A protein surface that mixes exposed hydrophobic side chains with charged ones poses a double problem: a binder has to cover the greasy parts while compensating every polar group it takes away from water. The largely helical site considered here, on a TetR family transcriptional regulator from Campylobacterota, was such a surface.

Target sequence: MDKEKVSTKQRILESALKLFSTKGYKATTMRDIAAEVGVRQGAIYNHFKSKETILESLIADLTDSALVHLFDKDLDPKKGKQLLAKIATTFKLISFDPRNEALFRLMMQELFRNEKVRELYHEHFYQQNVKRLSTYLFQMMQEELIRSSDPLLLANEFFAPLFFYQMQVVLLKLDGKSTSAAVTMFEKHVDLFWDSVKLSNHTPTLF

Starting minibinder, 70 residues long: MTLDELLEAAKGNQQLVDLTLALMSIVRNYNRMAAEAAGSGPGEAESLLEDMKEIVAYFKPKIEKRLAEL

This is the structural model for those sequences.
């Protein structure tokens, strides 16, 4: 019985995400959230002190996304391009997962007016992923898979287009337009990036 | 359920159609990469197909669950 595994706290978060994404964060009240969940407003306060703490929990929940799941695995930098392809594939699928799409939209809606959302984005969503990838890129340099250069710069150069394509997918979906062209860009980016950094010292067997 | 069956079942819900199509395109791309890697070195194609299986195992049940809720 899947519904028996969903806590009241989780039901509050999902209802708040729905309302924040459709009605807007500023326009949504704790009373609205309670009504959507089907509880008294006082029951919401048992779990969350404010609308702000609900928002903070939702944005932090991006750390439990498919991308966090990917980075919790023991990734192998020696796989080179394959590691990059897995990251880009995960970004692509996050763009199409309805819950992650809603969280991404909420984050983008609030970035320019909510200091806490900007803090959470910078700390958890962008900087951690860039730092993680830079470590793997540095190891690829040590293994002579890619040219030695600034691994943090390369990590930014890898992630920035993926974030842009994620945004393009969301914008197209909001307008009911085809995402087909944007979808192909995730894989094309991996090919272009890899070709620009790879060392071409692997020689096929002459025999 | 195959991904083709999931796509057919998802009709009427554009979000699920889009996610299923994205997953199908990923399967096609990984099969292409694995075919290209088959002449490179032992285990590269297998490693790519294992990554594909992991990705499908993560996202496919999410689609199936949402279909069951319709």
């Amino acid at each position: 019985m899947d519904k028996e595994k969903v806590s009241t706290k989780q039901r509050i978060l999902e209802s708040a995400l729905k309302l924040f994404s459709t009605k807007g964060y500023k326009a949504t009240t704790m009373r609205d959230i309670a009504a959507e969940v089907g509880v008294r407003q006082g029951a919401i306060y048992n779990h969350f002190k404010s609308k702000e703490t609900i928002l903070e929990s939702l944005i932090a929940d991006l750390t439990d996304s498919a991308l966090v799941h990917l980075f919790d695995k023991d990734l192998d930098p020696k796989k080179g391009k394959q590691l990059l392809a897995k990251i880009a594939t995960t970004f692509k699928l996050i763009s199409f997962d309805p819950r992650n799409e809603a969280l991404f939209r909420l984050m983008m809606q609030e970035l320019f007016r909510n200091e806490k959302v900007r803090e959470l984005y910078h700390e958890h969503f962008y900087q951690q992923n860039v730092k993680r990838l830079s470590t793997y890129l540095f190891q690829m340099m040590q293994e002579e898979l890619i040219r030695s250069s600034d691994p943090l710069l390369l990590a930014n150069e890898f992630f920035a287009p993926l974030f842009f394509y994620q945004m393009q997918v969301v914008l197209l979906k909001l307008d009911g337009k085809s995402t087909s062209a944007a979808v192909t860009m995730f894989e094309k980016h991996v090919d272009l990036f890899w070709d620009s950094v790879k060392l071409s010292n692997h020689t096929p067997t002459l025999f | 359920m195959t991904l083709d069956e999931l796509l057919e079942a998802a009709k009427g819900n554009q979000q699920l159609v889009d996610l299923t199509l994205a997953l199908m395109s990923i399967v096609r791309n990984y099969n292409r990469m694995a075919a290209e890697a088959a002449g490179s070195g032992p285990g590269e194609a297998e490693s790519l197909l294992e990554d594909m299986k992991e990705i499908v195992a993560y996202f496919k049940p999410k689609i199936e669950k949402r279909l069951a809720e319709l």

The binder met the target through its second and third helices. Each candidate carried one mutation and was compared with the parent, meaning the best design up to that point. All structures and binding effects were computed estimates, and only experiments could confirm them.

The first candidate carried p.Ala22Trp in helix 2, where the binder's alanine rested against target Phe96. It ranked far worse than the parent. No reliable bound arrangement emerged, which suggested that a space suited to a methyl group could not accommodate an indole ring.

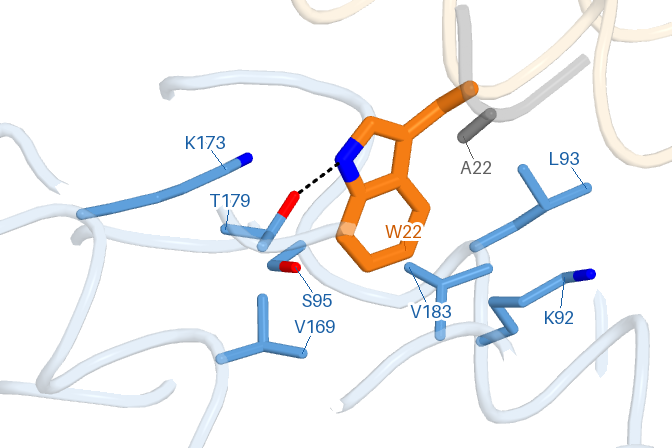
Close-up of p.Ala22Trp, with the old side chain in gray, the new one in orange and target residues, including Lys92, Leu93 and Val183, in blue. Dashes in these pictures mark polar contacts in a single prediction; the text goes by what most predictions agree on, which may be fewer bonds.

Binder Asp18, a helical turn away, also lay against target Phe96, and p.Asp18Ile made it hydrophobic. By the model, this candidate was less likely to bind. The complex could not be placed with confidence, so the cause remained unclear, but an aromatic neighbour was evidently insufficient grounds for removing a charge.

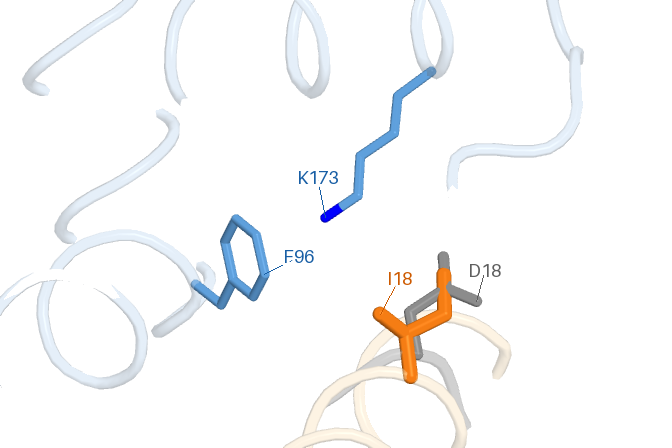
The p.Asp18Ile site with target Phe96 and Lys173.

In helix 3, p.Ile55Glu replaced an isoleucine that packed against target Thr89. The mutation was expected to reduce affinity greatly, and it yielded no dependable structure of the complex. Burying a carboxylate costs it its hydration, and that penalty, together with lost hydrophobic packing, was a plausible explanation.

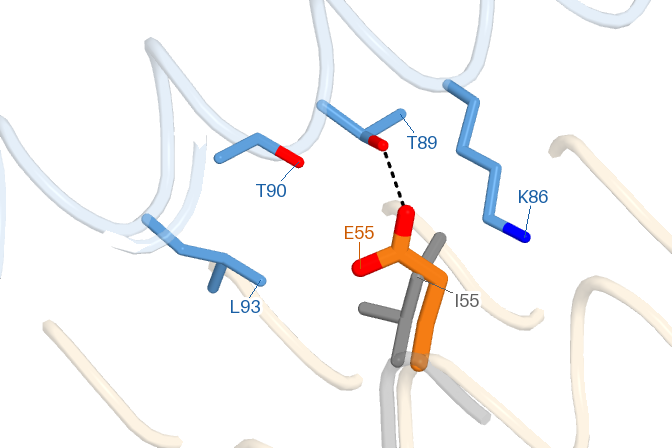
Mutation p.Ile55Glu among target Lys86, Thr89, Thr90 and Leu93.

With p.Gln15Ser, a helix 2 glutamine that touched target Pro98 was shortened. The candidate ranked far better and became the parent. Serine kept the proline contact, while binder Tyr58 gained a hydrogen bond to the backbone of target Ala66. A smaller side chain may have let the helices settle more comfortably, with effects reaching across the interface.

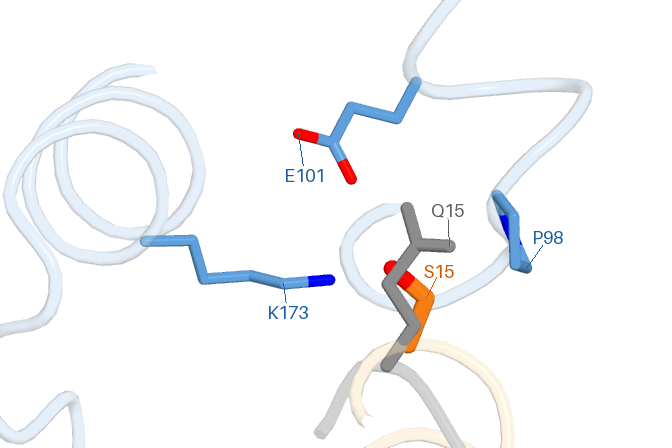
View of p.Gln15Ser with target Pro98, Glu101 and Lys173.

Binder Asp51 in helix 3 hydrogen-bonded to target Gln82 and formed a salt bridge with target Lys86; p.Asp51Glu lengthened it by one methylene. The model judged binding far less likely. Glutamate still touched both residues and kept the hydrogen bond, but the salt bridge disappeared and the binder shifted. Helix 2 gained contacts with target Lys92, Glu187 and Asp191, while binder Ser15 left target Pro98 and binder Tyr58 lost its hydrogen bond. The reach of the carboxylate apparently mattered even when charge was conserved.

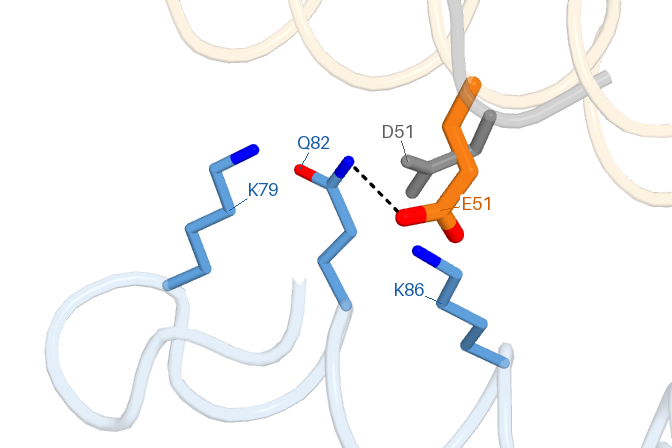
Target Lys79, Gln82 and Lys86 around p.Asp51Glu.

The mutation p.Ile26Ser changed a helix 2 isoleucine that sat against target Thr89, Lys92 and Leu93. It was expected to enhance affinity and was carried forward alongside Ser15. Serine hydrogen-bonded to Lys92, binder Ser25 and Asn29 engaged target Glu187, and binder Tyr30 bonded to the backbone of target Lys86, although binder Tyr58 lost its hydrogen bond. Removing bulk probably let this stretch of helix approach its polar partners.

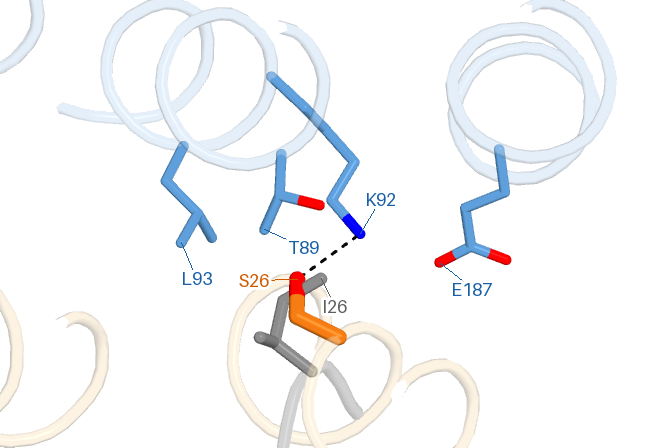
Close-up of p.Ile26Ser with target Thr89, Lys92, Leu93 and Glu187.

Next door, p.Ser25Asp put a charge where the binder's serine hydrogen-bonded to target Glu187. The ranking hardly moved, and the parent was kept. Aspartate formed a salt bridge with target Lys92 and touched target Val183, but it also lay near the negative Glu187, so attraction and repulsion may have cancelled. Elsewhere, binder Phe59 lost contact with target Ile94.

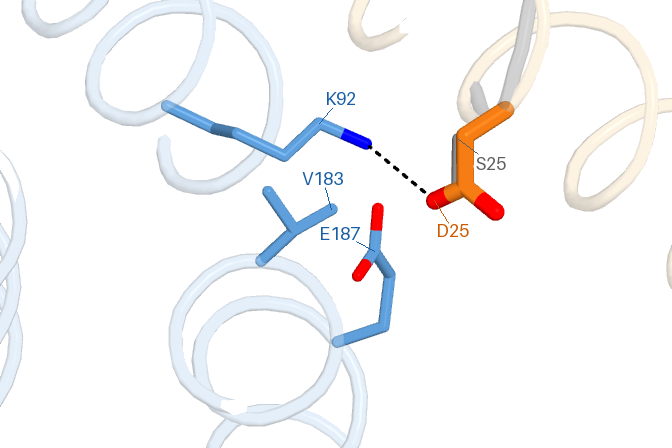
The p.Ser25Asp site with target Lys92, Val183 and Glu187.

Near the end of helix 3, p.Arg66Trp removed an arginine that paired with target Asp97 and leaned on target Pro98 and Arg99. Predicted affinity stayed about level, so arginine remained. Tryptophan retained only the Pro98 contact, and binder Ser15 lost its own contact with that proline. Either ring packing made up for the salt bridge or the bridge had contributed little.

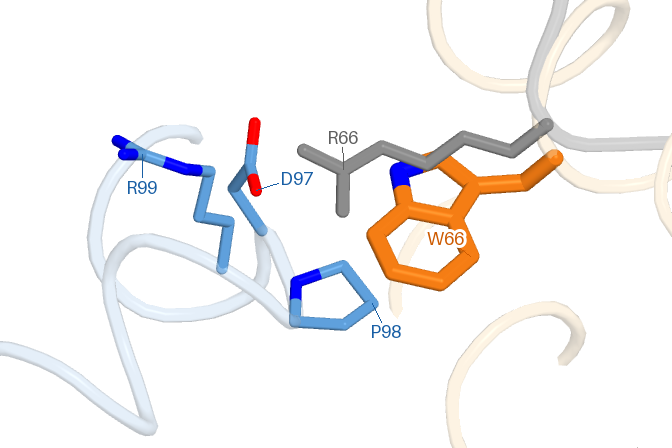
Mutation p.Arg66Trp beside target Asp97, Pro98 and Arg99.

In p.Ser26Lys, the binder serine that hydrogen-bonded to target Lys92 gave way to a long, positive side chain. This candidate ranked far below the parent. With no trustworthy pose to inspect, crowding and repulsion from Lys92 could only be offered as likely causes.

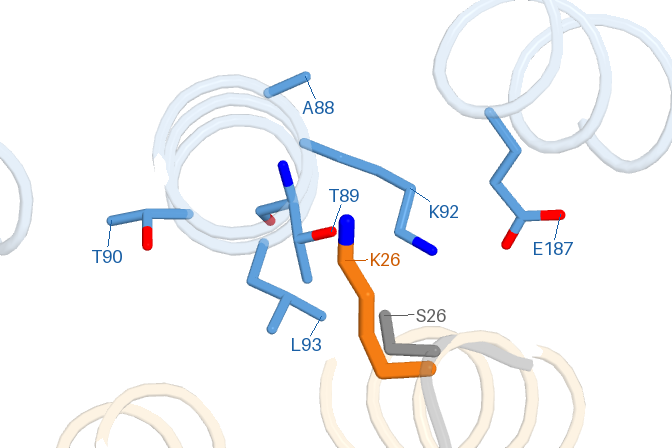
The p.Ser26Lys variant laid onto the parent's pose, with target Thr89, Lys92, Leu93 and Glu187.

Binder Ser15, in contact with target Pro98, was made acidic by p.Ser15Asp. By the model, binding was about as likely as before, and serine stayed. Aspartate kept the proline contact and paired with target Lys173, but it sat close to the like-charged target Glu101, and binder Arg66 lost its bridge to target Asp97. Gains and losses seemed to balance, leaving either short residue acceptable.

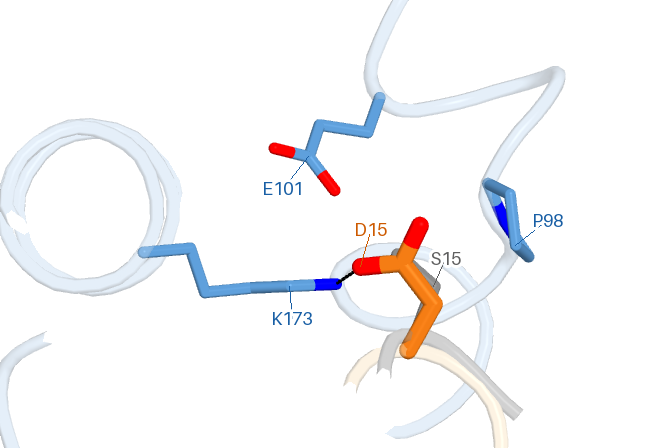
View of p.Ser15Asp with target Pro98, Glu101 and Lys173.

A charge reversal, p.Glu44Arg, altered a helix 3 glutamate that had no consistent partner on the target. It left the ranking essentially unchanged and was not adopted. Arginine merely grazed target Gln82, suggesting that the position was too peripheral for its charge to count.

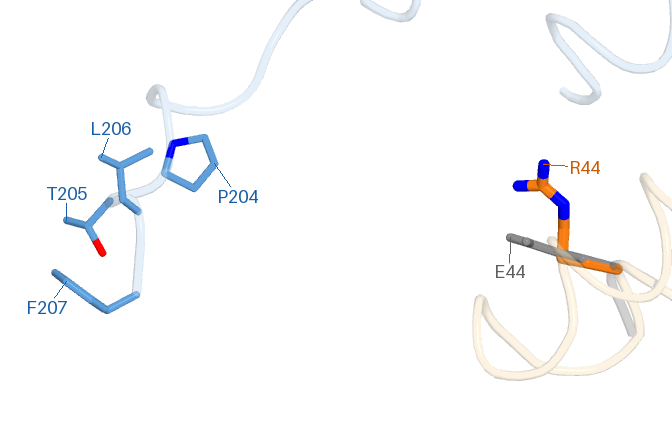
Target Pro204, Thr205, Leu206 and Phe207 shown with p.Glu44Arg.

The same unengaged glutamate was shortened in p.Glu44Asp. No appreciable change in affinity was expected, and the parent stood. Aspartate also only brushed target Gln82, consistent with a position that tolerated differences in both length and charge.

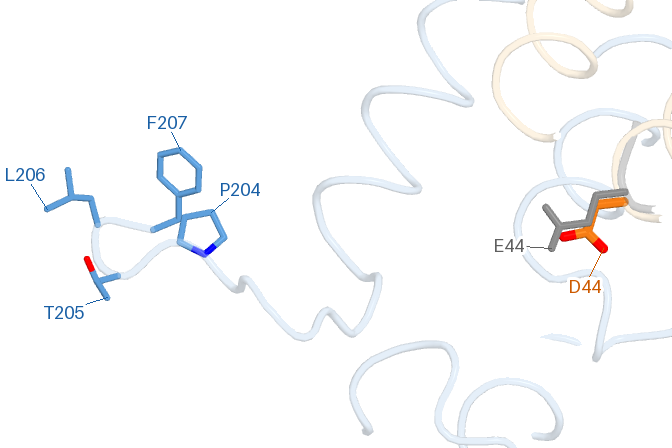
Close-up of p.Glu44Asp with target Pro204, Thr205, Leu206 and Phe207.

On helix 2, p.Arg32Thr replaced an arginine that formed a salt bridge with target Asp191. The candidate ranked alongside the parent without displacing it. Threonine found no lasting partner and binder Ser25 lost its hydrogen bond to target Glu187, while binder Tyr58 regained its bond to the backbone of target Ala66. That gain may have compensated, or the salt bridge may have been worth little, as is common when water competes for the charges.

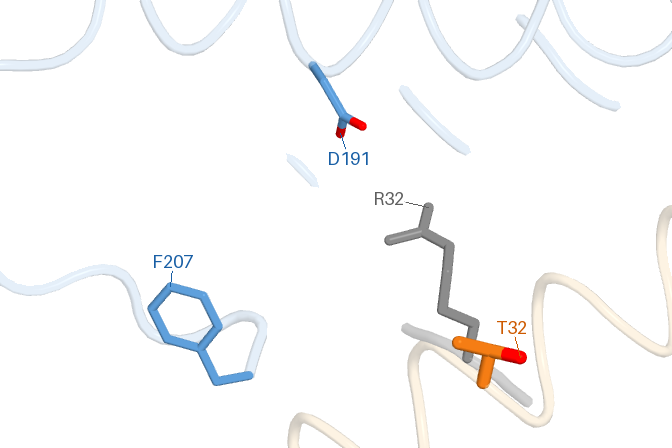
The p.Arg32Thr site with target Asp191 and Phe207.

Binder Asn29 lay against target Glu187, and p.Asn29Lys gave this helix 2 position a positive charge. The modelled likelihood of binding was much the same, so asparagine was retained. Lysine made only glancing contact with Glu187, and binder Met33 came away from target Ala85. Placing opposite charges near each other had not been enough to produce a salt bridge.

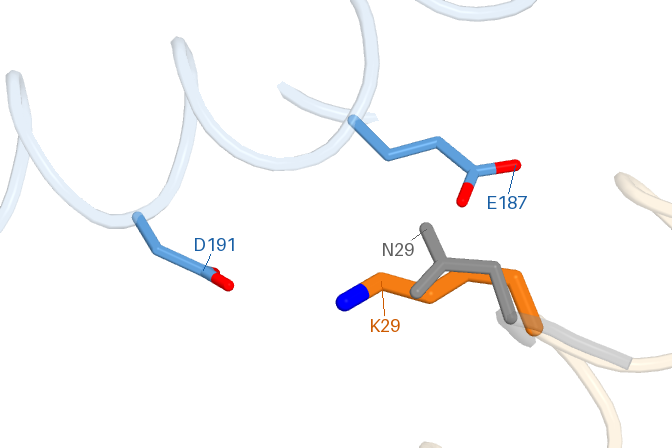
Mutation p.Asn29Lys beside target Glu187 and Asp191.

With p.Ser26Trp, an aromatic ring took the place of the binder hydroxyl that bonded to target Lys92. A large reduction in affinity was predicted, and no convincing complex was obtained. Since neutral tryptophan and charged lysine both fared badly, and serine had outranked isoleucine, limited space was the simplest explanation for the whole series.

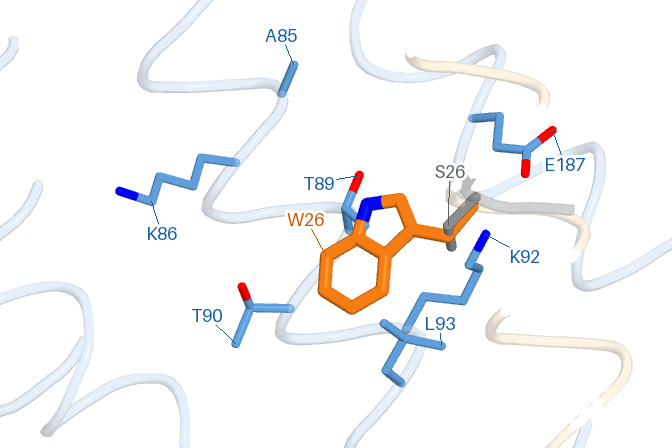
The p.Ser26Trp variant laid onto the parent's pose, with target Ala85, Thr89, Lys92 and Leu93.

The mutation p.Leu23Met exchanged one hydrophobic residue for another where helix 2 met target Leu93. The two designs ranked about equally, and leucine was kept. Methionine made the same contact, presumably because its flexible chain supplied a similar nonpolar volume.

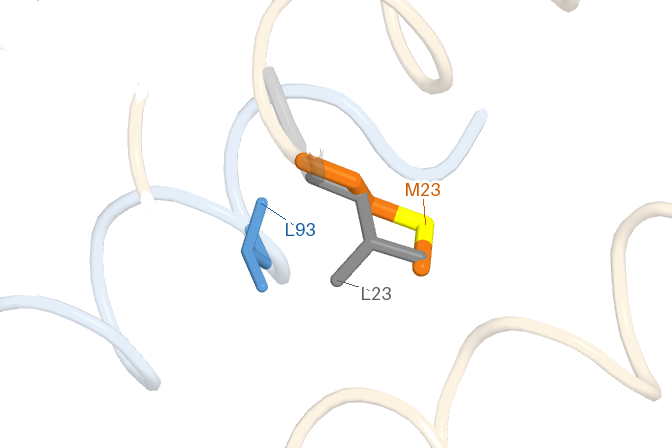
View of p.Leu23Met with target Leu93.

In p.Arg32Lys, the binder arginine paired with target Asp191 was swapped for another cation. This was expected neither to enhance nor to reduce affinity appreciably, and it was not carried forward. Lysine held no persistent contact, and binder Ser25 again lost its bond to target Glu187. Together with the threonine result, this implied that the salt bridge was dispensable.

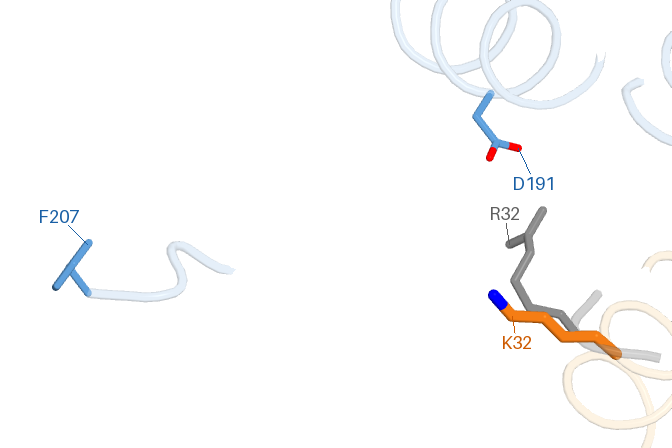
Target Asp191 and Phe207 shown with p.Arg32Lys.

Binder Leu19 in helix 2 touched target Leu93, Phe96 and Asp97, and p.Leu19Tyr replaced it with a phenol side chain. By the model, the candidate was more likely to bind, and it became the parent. Tyrosine gave up Leu93 but lay across target Phe96, Asp97 and Pro98 and hydrogen-bonded to Asp97. Binder Ser15 meanwhile traded its Pro98 contact for a hydrogen bond to target Lys173. A ring bearing a hydroxyl probably suited a patch that offered both nonpolar surface and a polar partner.

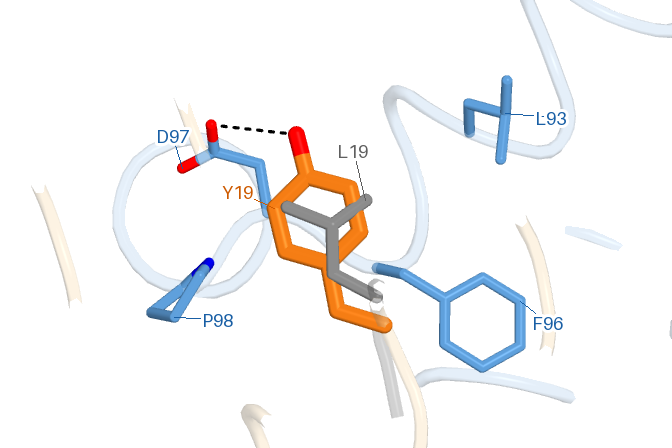
Close-up of p.Leu19Tyr with target Leu93, Phe96, Asp97 and Pro98.

The best design overall was p.Gln15Ser + p.Leu19Tyr + p.Ile26Ser. It ranked far better than the start, and its interface was predicted with confidence.

Final sequence: MTLDELLEAAKGNQSLVDYTLALMSSVRNYNRMAAEAAGSGPGEAESLLEDMKEIVAYFKPKIEKRLAEL

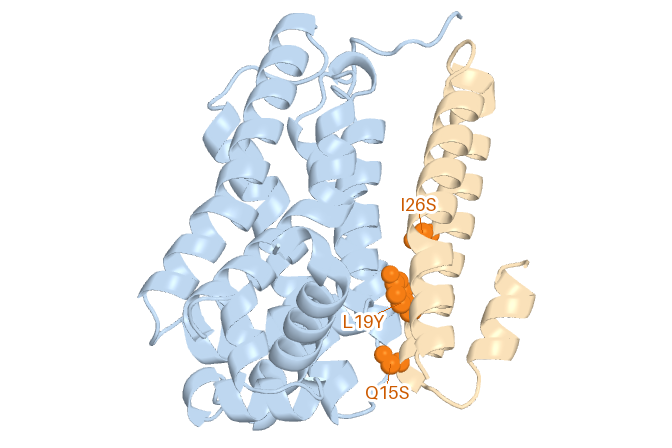
The whole final complex, with the target in pale blue, the binder in pale orange and side chains that differ from the start as orange spheres.

Taken together, the predictions favored a binder that covered the target's Thr89, Leu93 and Phe96 without crowding them. On helix 2, this meant a small residue at position 22, leucine or methionine at 23, and a small polar serine at 26 to meet target Lys92. Around target Asp97 and Pro98, they favored tyrosine at binder position 19 and a short side chain, serine or aspartate, at 15. On helix 3, they favored hydrophobic Ile55 against target Thr89, and Asp51 with the reach to engage both target Gln82 and Lys86. Binder Tyr30, Ser47, Glu54, Tyr58 and Phe59 also contributed modelled contacts, but were never varied.

Binder positions 25, 29, 32, 44 and 66 tolerated the substitutions tried, and new salt bridges brought no predicted gain when a like charge lay nearby. The changes to avoid, according to the model, were bulk at binder positions 22 and 26, a carboxylate at 55, a longer acid at 51, and isoleucine in place of Asp18.